Mutating a minibinder against FliT

The target is the Bacillus flagellar protein FliT: MSQVQEIYDLTTRLYELLKVEGTNEERDVVIPEVDLLLIKRQELLDQLKDPFSDEEKLMGQEIIEMNRVIDEKMVHLKSTIQADINKLKKQKSSNEKYTNPYKNVSLDGTFFDKKK

The starting binder has 69 residues: SRRRRRDRRRAEILELLDEAADLFRDRSSGGDEISAQIRRILRLLRILLRFYENFASAEDFFPRFFAAQ

Predicted starting complex, target first:
Amino acid sequence: MSQVQEIYDLTTRLYELLKVEGTNEERDVVIPEVDLLLIKRQELLDQLKDPFSDEEKLMGQEIIEMNRVIDEKMVHLKSTIQADINKLKKQKSSNEKYTNPYKNVSLDGTFFDKKK
Amino acid sequence: SRRRRRDRRRAEILELLDEAADLFRDRSSGGDEISAQIRRILRLLRILLRFYENFASAEDFFPRFFAAQ
């Protein structure tokens, strides 16, 4: 099996793992395999050498096309992570407010009825 | 332009890593669930970095096909 074929197979597996949209729990299950596939793909990419056959060039084009779809998934993941970081920053700020209980009591419960 | 876009995305991920690392250091009252969420974020960011390094190699692959042929 050529190195280009091996890269194609790894890229196909990445594509399949990442096309399923799911919960954080479902995503967490596949993350170790995604990481392993990327490590393996990098090793093969580092070994690639000219010349390439016409079949290998066609597979290369398909690899690049699948990479574009994988990139879209990674951009989405990055956006989710940014949102998670922002949420944690807000939780940290709220925890510091909880060390001063007098701010929350003075509103006779009206404040607690409007959480936003 | 592809190289510049890739470098920008990598830099953005590194900034997110710095933010997550700061949260991890400052999480003295966060509890086990908060600590677990931050560790998960750090793991995901490491994989994103690996992807964009890997993606750079794949994009270099395509010009080699044109240059060689």

All structures and binding effects described here are computed predictions, and none has been measured.

Binder I41, in helix 2, rests against target D84 and I85. Is my colleague right that the I41→M mutant binds more poorly than its parent, the starting design? No, predicted binding is comparable, and the parent stays. Methionine keeps target I85 and trades D84 for I81, while binder R40 loses its salt bridge to target D84. Either hydrophobic side chain seems to suit this patch.

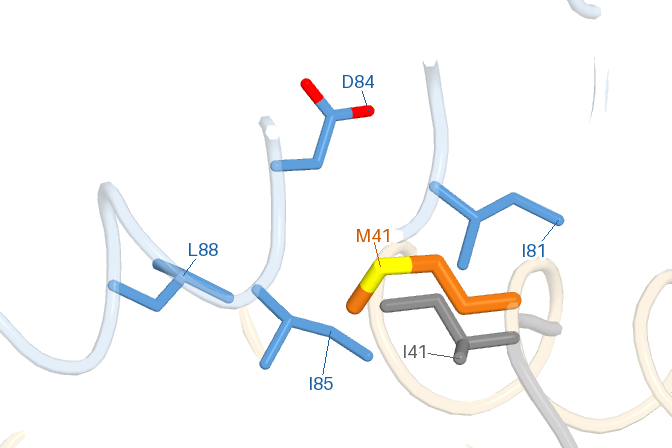
I41→M beside target I81, D84, I85 and L88, with the old side chain gray, the new one orange and target residues blue. Only one of the repeated predictions is pictured each time, with dashes for its possible hydrogen bonds; a bond that most other predictions lack is treated as absent in the text.

Binder D26, in helix 1, lies against target K92. With D26→E, is binding tightened or loosened? Seemingly neither, in the prediction, so the parent is unchanged. The longer acid forms a salt bridge with that lysine, but water may compete too well for these charges for the pair to add much.

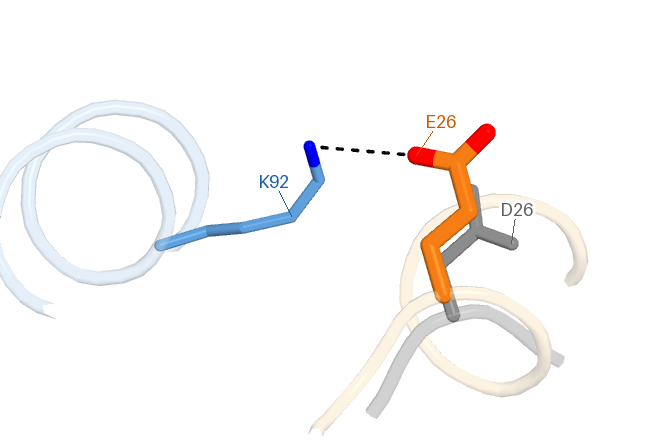
D26→E beside target K92.

Binder E19, in helix 1, forms a salt bridge with target K89. Could you tell me whether E19→W improves affinity? No, predicted affinity drops, and the mutation is set aside. Tryptophan lies against target I85 and K89, but binder L16, L23 and Y52 lose contact with target K78, K89 and M74, respectively. The ring probably cannot repay the lost charge pair and the disturbed packing.

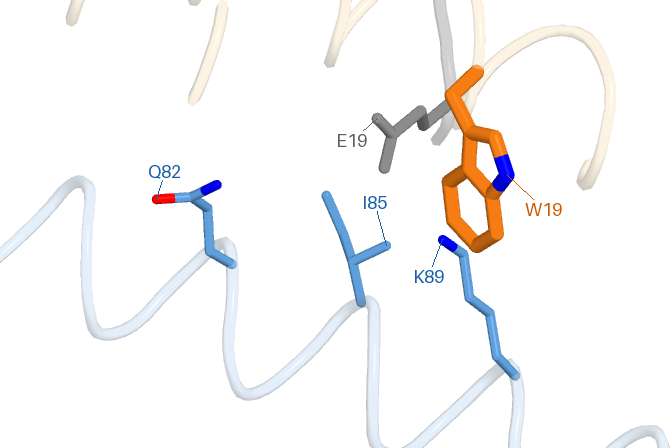
E19→W beside target Q82, I85 and K89.

Binder F51, in helix 2, nestles among target L38, I70, D71 and M74. Is it true, as my colleague thinks, that F51→R weakens binding? Yes, predicted binding is far weaker, and the parent stays. Arginine still touches target L38 and M74 and forms a salt bridge with D71, but loses I70. This largely hydrophobic pocket likely favors an aromatic ring, and burying a charge there seems costly even with a partner nearby.

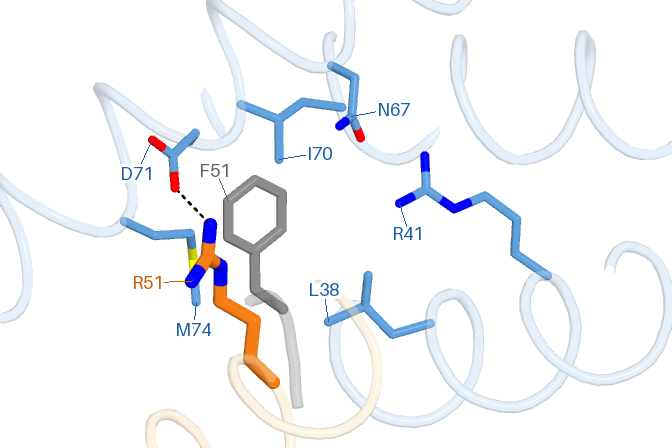
F51→R among target L38, I70, D71 and M74.

Binder I47, in helix 2, touches target I31 and D35. Does I47→S tighten or loosen binding? Neither, by the look of the prediction, and isoleucine is retained. Serine gives up that packing and makes a hydrogen bond to target D35. Where hydrophobic and acidic surfaces meet, one kind of contact may substitute for the other.

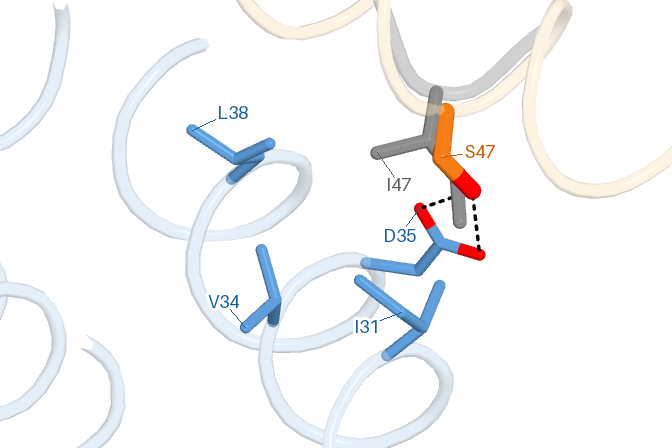
I47→S beside target I31, V34, D35 and L38.

Binder F62, late in helix 2, leans on target I64. Would you tell me whether F62→A improves affinity? Yes, predicted affinity improves, and this mutant becomes the parent. Alanine still touches target I64. Binder F55 now meets target R68, and binder E59 forms a salt bridge with it, while binder R2 no longer brings a like charge near it. Binder R64 also reaches target D50, although binder Y52 loses its hydrogen bond to target D71. Removing the bulky ring may let this end of the helix settle more favorably.

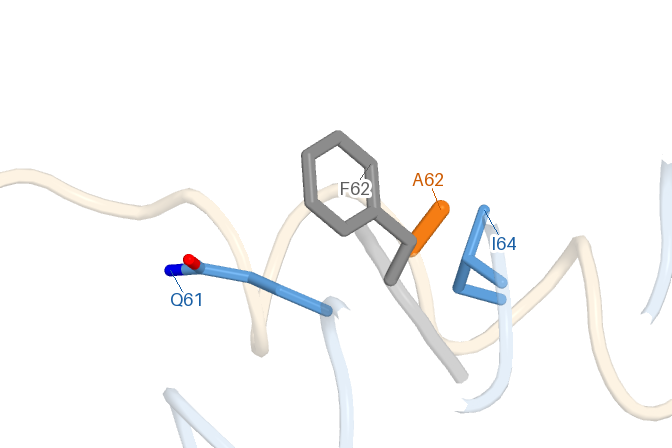
F62→A beside target Q61 and I64.

Binder E12 in helix 1 forms a salt bridge with target K78, binder E33 in helix 2 has no lasting contact, and the binder's terminal Q69 grazes target K57. Does E12→W + E33→R + Q69→Y bind more poorly than the parent, as my colleague believes? Yes, modelled binding is weaker, so none is kept. Tryptophan lies against target K78 without pairing charges, the arginine stays clear of the target, and tyrosine only brushes target K57. Binder L48 also loses target L77. The missing salt bridge is a plausible cause, though the mutations are not tested separately.

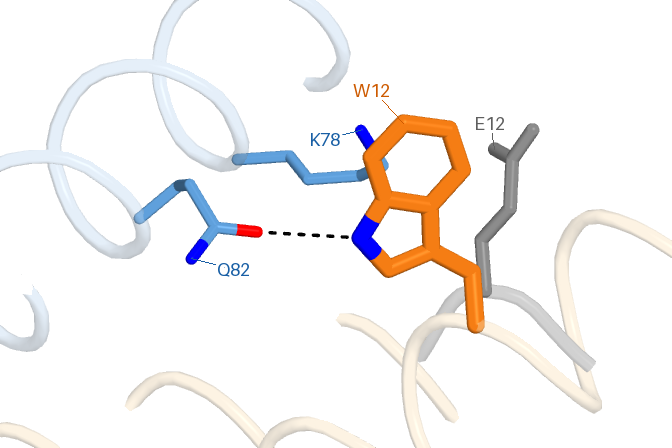
E12→W beside target K78 and Q82.

Binder S28, in the loop between the helices, has no consistent partner on the target. With S28→W, is binding tightened or loosened? Seemingly neither, as computed, and the parent stands. Tryptophan reaches target K92 and N95, and binder I34 meets target L88, but binder F55 loses target R68. Contact between a loop and these polar side chains may simply be worth little.

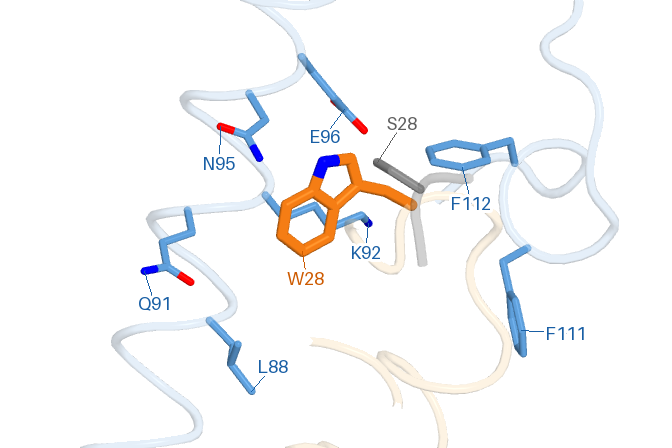
S28→W near target L88, K92 and N95.

In helix 2, binder R50 touches target L38 and I39 and forms a salt bridge with D35. Binder F51 fills its pocket, and binder S57 hydrogen-bonds to target Q42 and touches target L45. May I ask whether R50→N + F51→E + S57→N improves affinity? No, predicted affinity falls sharply, and the mutant is dropped. Both asparagines only skim the target, losing the salt bridge and hydrogen bond. Glutamate sits among target L38, I70 and M74, near the like charge of D71. As with F51→R, charge in this pocket probably hurts, but the other losses may share the blame.

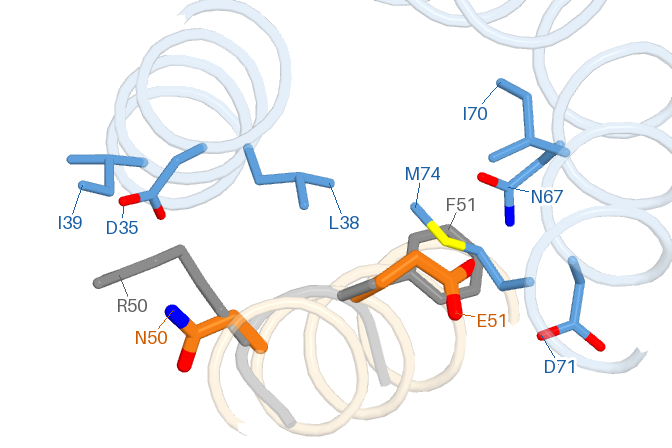
F51→E and R50→N among target D35, L38, I39, I70, D71 and M74.

Binder R27, in the connecting loop, just brushes target K92. My colleague expects R27→T to weaken binding; do you agree? No, predicted binding is comparable, and the parent stays. Threonine sits more firmly against that lysine, while target R68 loses binder F55 and again has the like charge of binder R2 nearby. These small changes may cancel.

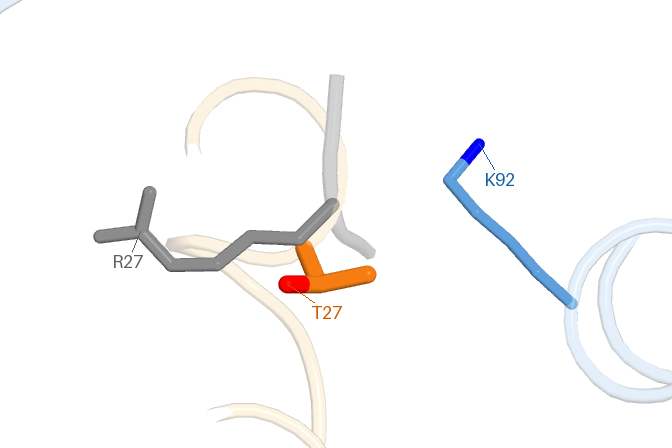
R27→T beside target K92.

In helix 2, binder L45 touches target I81, binder F55 lies across target N67, R68 and D71, and binder E59 pairs with target R68. Does L45→V + F55→V + E59→R tighten or loosen binding? Apparently neither, in the model, so none is carried forward. Binder V45 hardly reaches target I81. Binder V55 touches target D71 and has a backbone hydrogen bond with target N67, while binder R59 forms a salt bridge with target D71. New polar contacts may offset the reduced packing.

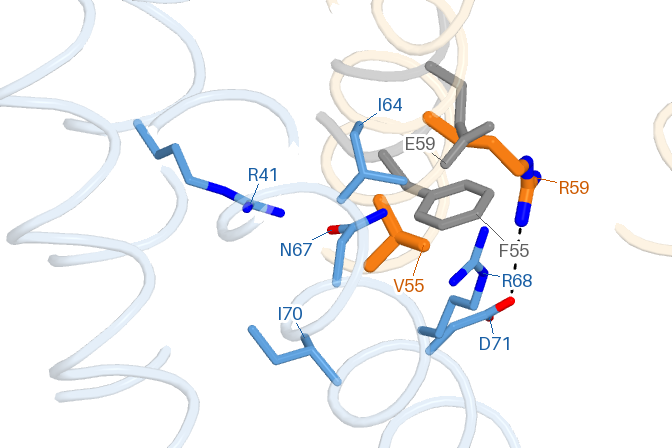
F55→V and E59→R near target N67, R68 and D71.

In the current parent, binder D26 has both a backbone hydrogen bond and a salt bridge with target K92. Could you say whether D26→E improves affinity in this setting? No, predicted affinity is steady, and aspartate stays. Glutamate keeps the salt bridge without the hydrogen bond, and binder I47 loses target I31. In both parents, the length of this acid appears to matter little.

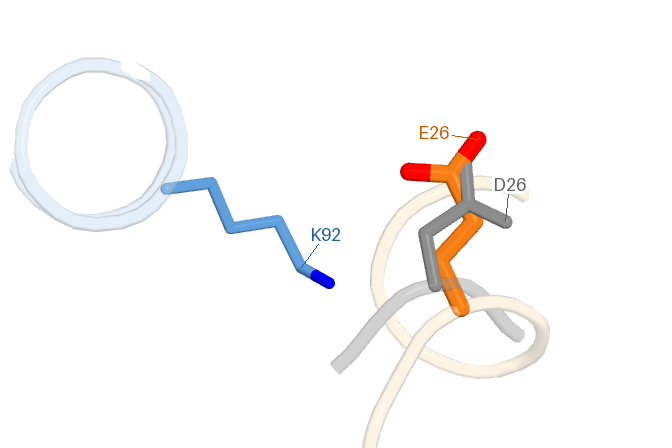
D26→E beside target K92.

Along helix 2, binder I34 has no stable contact, binder I41 touches target I85, and binder F61 rests on target L48 and F52. Is my colleague right that I34→T + I41→M + F61→V binds more poorly than the parent? No, it is predicted to bind more strongly, and it becomes the parent. Threonine grazes target L88, methionine spans target I81, D84 and I85, and valine keeps only target L48. Binder I38 and L44 gain target L88 and L77, respectively, and binder R64 hydrogen-bonds to the backbone of target L48, although binder F55 and E59 let go of target R68. The helix may fit better overall. No single mutation can take the credit, and I41→M alone made little difference in the starting design.

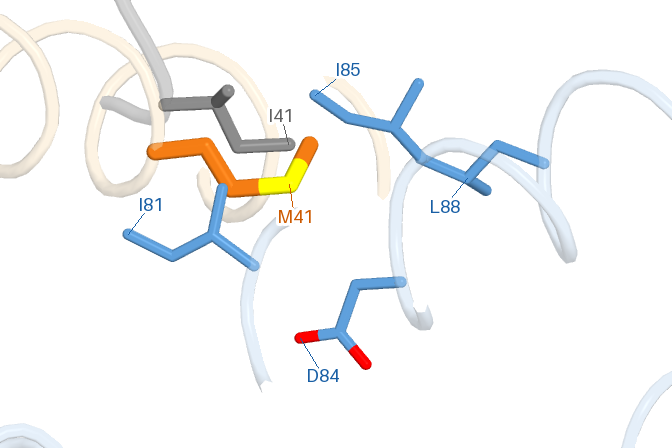
I41→M beside target I81, D84, I85 and L88.

Binder E19 and R50 form salt bridges with target K89 and D35, respectively, while binder L44 in helix 2 sits among target I31, L77 and I81. With E19→L + L44→Q + R50→Y, is binding tightened or loosened? Loosened, by the look of the prediction, and the parent stays. Leucine touches target I85, and tyrosine touches target L38, I39 and Q42. Glutamine hydrogen-bonds to target R27 and the backbone of N24 but loses I81. Both salt bridges disappear, as does the one between binder R40 and target D28. Lost charge pairs and a polar group in a hydrophobic site could each contribute.

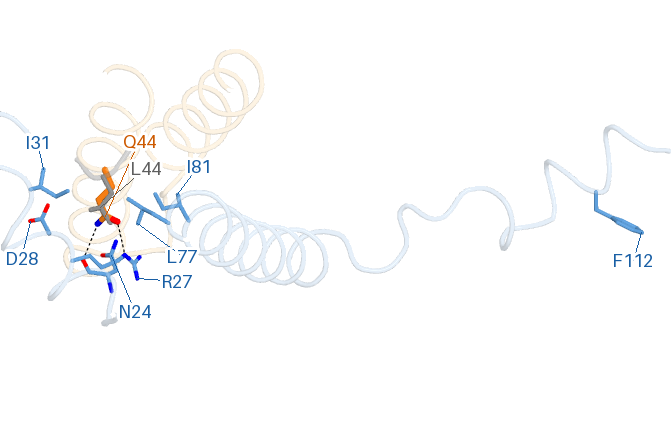
L44→Q among target N24, R27, I31, L77 and I81.

Binder G30, in the connecting loop, makes no lasting contact with the target. Would you tell me whether G30→A improves affinity? No, computed affinity is steady, and glycine is retained. Alanine finds no partner either, and the loop presumably has room for its methyl group.

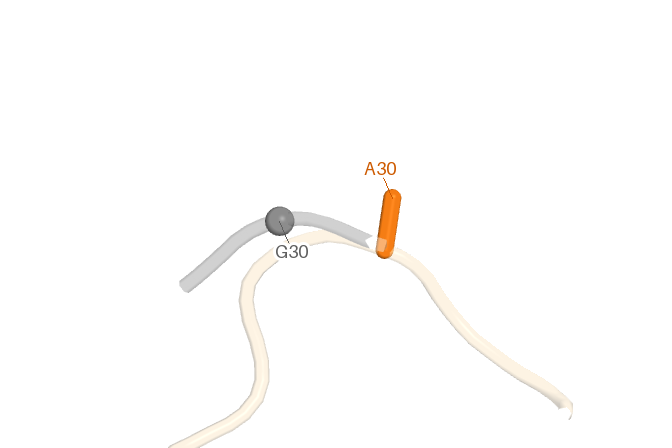
G30→A, with no target residue close enough to be drawn.

Binder L45 touches target I81, binder S57 hydrogen-bonds to target Q42, and binder Q69 grazes target K57. Is it true, as my colleague thinks, that L45→W + S57→Q + Q69→I weakens binding? Yes, predicted binding is far weaker, and the mutant is discarded. Tryptophan scarcely meets target I81, glutamine touches target Q42 and L45 without the hydrogen bond, and isoleucine rests on target K57. Binder I38 and A58 lose target L88 and L45, respectively. Larger side chains at binder positions 45 and 57 may unseat the helix, though their effects cannot be separated.

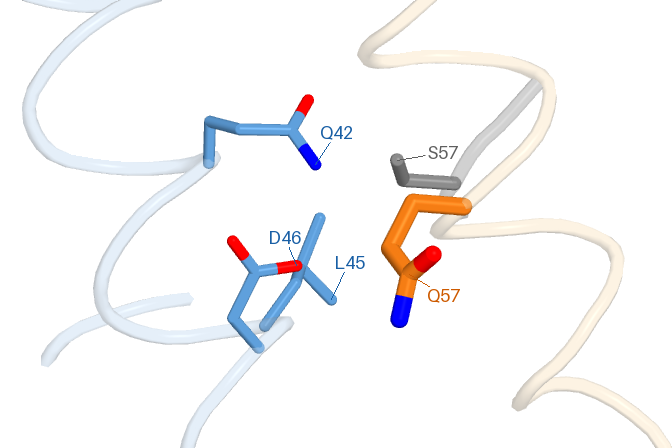
S57→Q beside target Q42, L45 and D46.

The best design overall carries I34→T + I41→M + F61→V + F62→A and is predicted to bind far better than the start: SRRRRRDRRRAEILELLDEAADLFRDRSSGGDETSAQIRRMLRLLRILLRFYENFASAEDVAPRFFAAQ

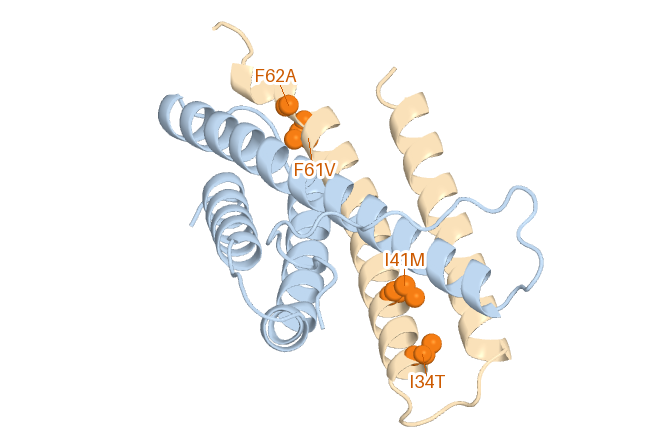
The final complex, with the target pale blue, the binder pale orange and side chains that differ from the start as orange spheres.

What does FliT want from a binder? The predictions favor a hydrophobic face on helix 2, with binder M41, L44, L45, L48 and F51 against target I31, L38, I70, M74, L77, I81 and I85. The clearest case is binder position 51, which favors phenylalanine over a charged residue. Farther along, smaller side chains do well: alanine at 62 and, at least in combination, valine at 61.

Around that core, the predictions favor keeping complementary partners: binder E12 and E19 for target K78 and K89, binder R40 and R50 for target D28 and D35, and a small hydrogen-bonding serine at binder 57 for target Q42. Much of that evidence comes from combined mutations. The predictions argue against trading these salt bridges for hydrophobic bulk and, less certainly, against making binder position 44 polar or enlarging 45 and 57. The mutations tried in the connecting loop leave expected affinity about the same, even when they add contacts.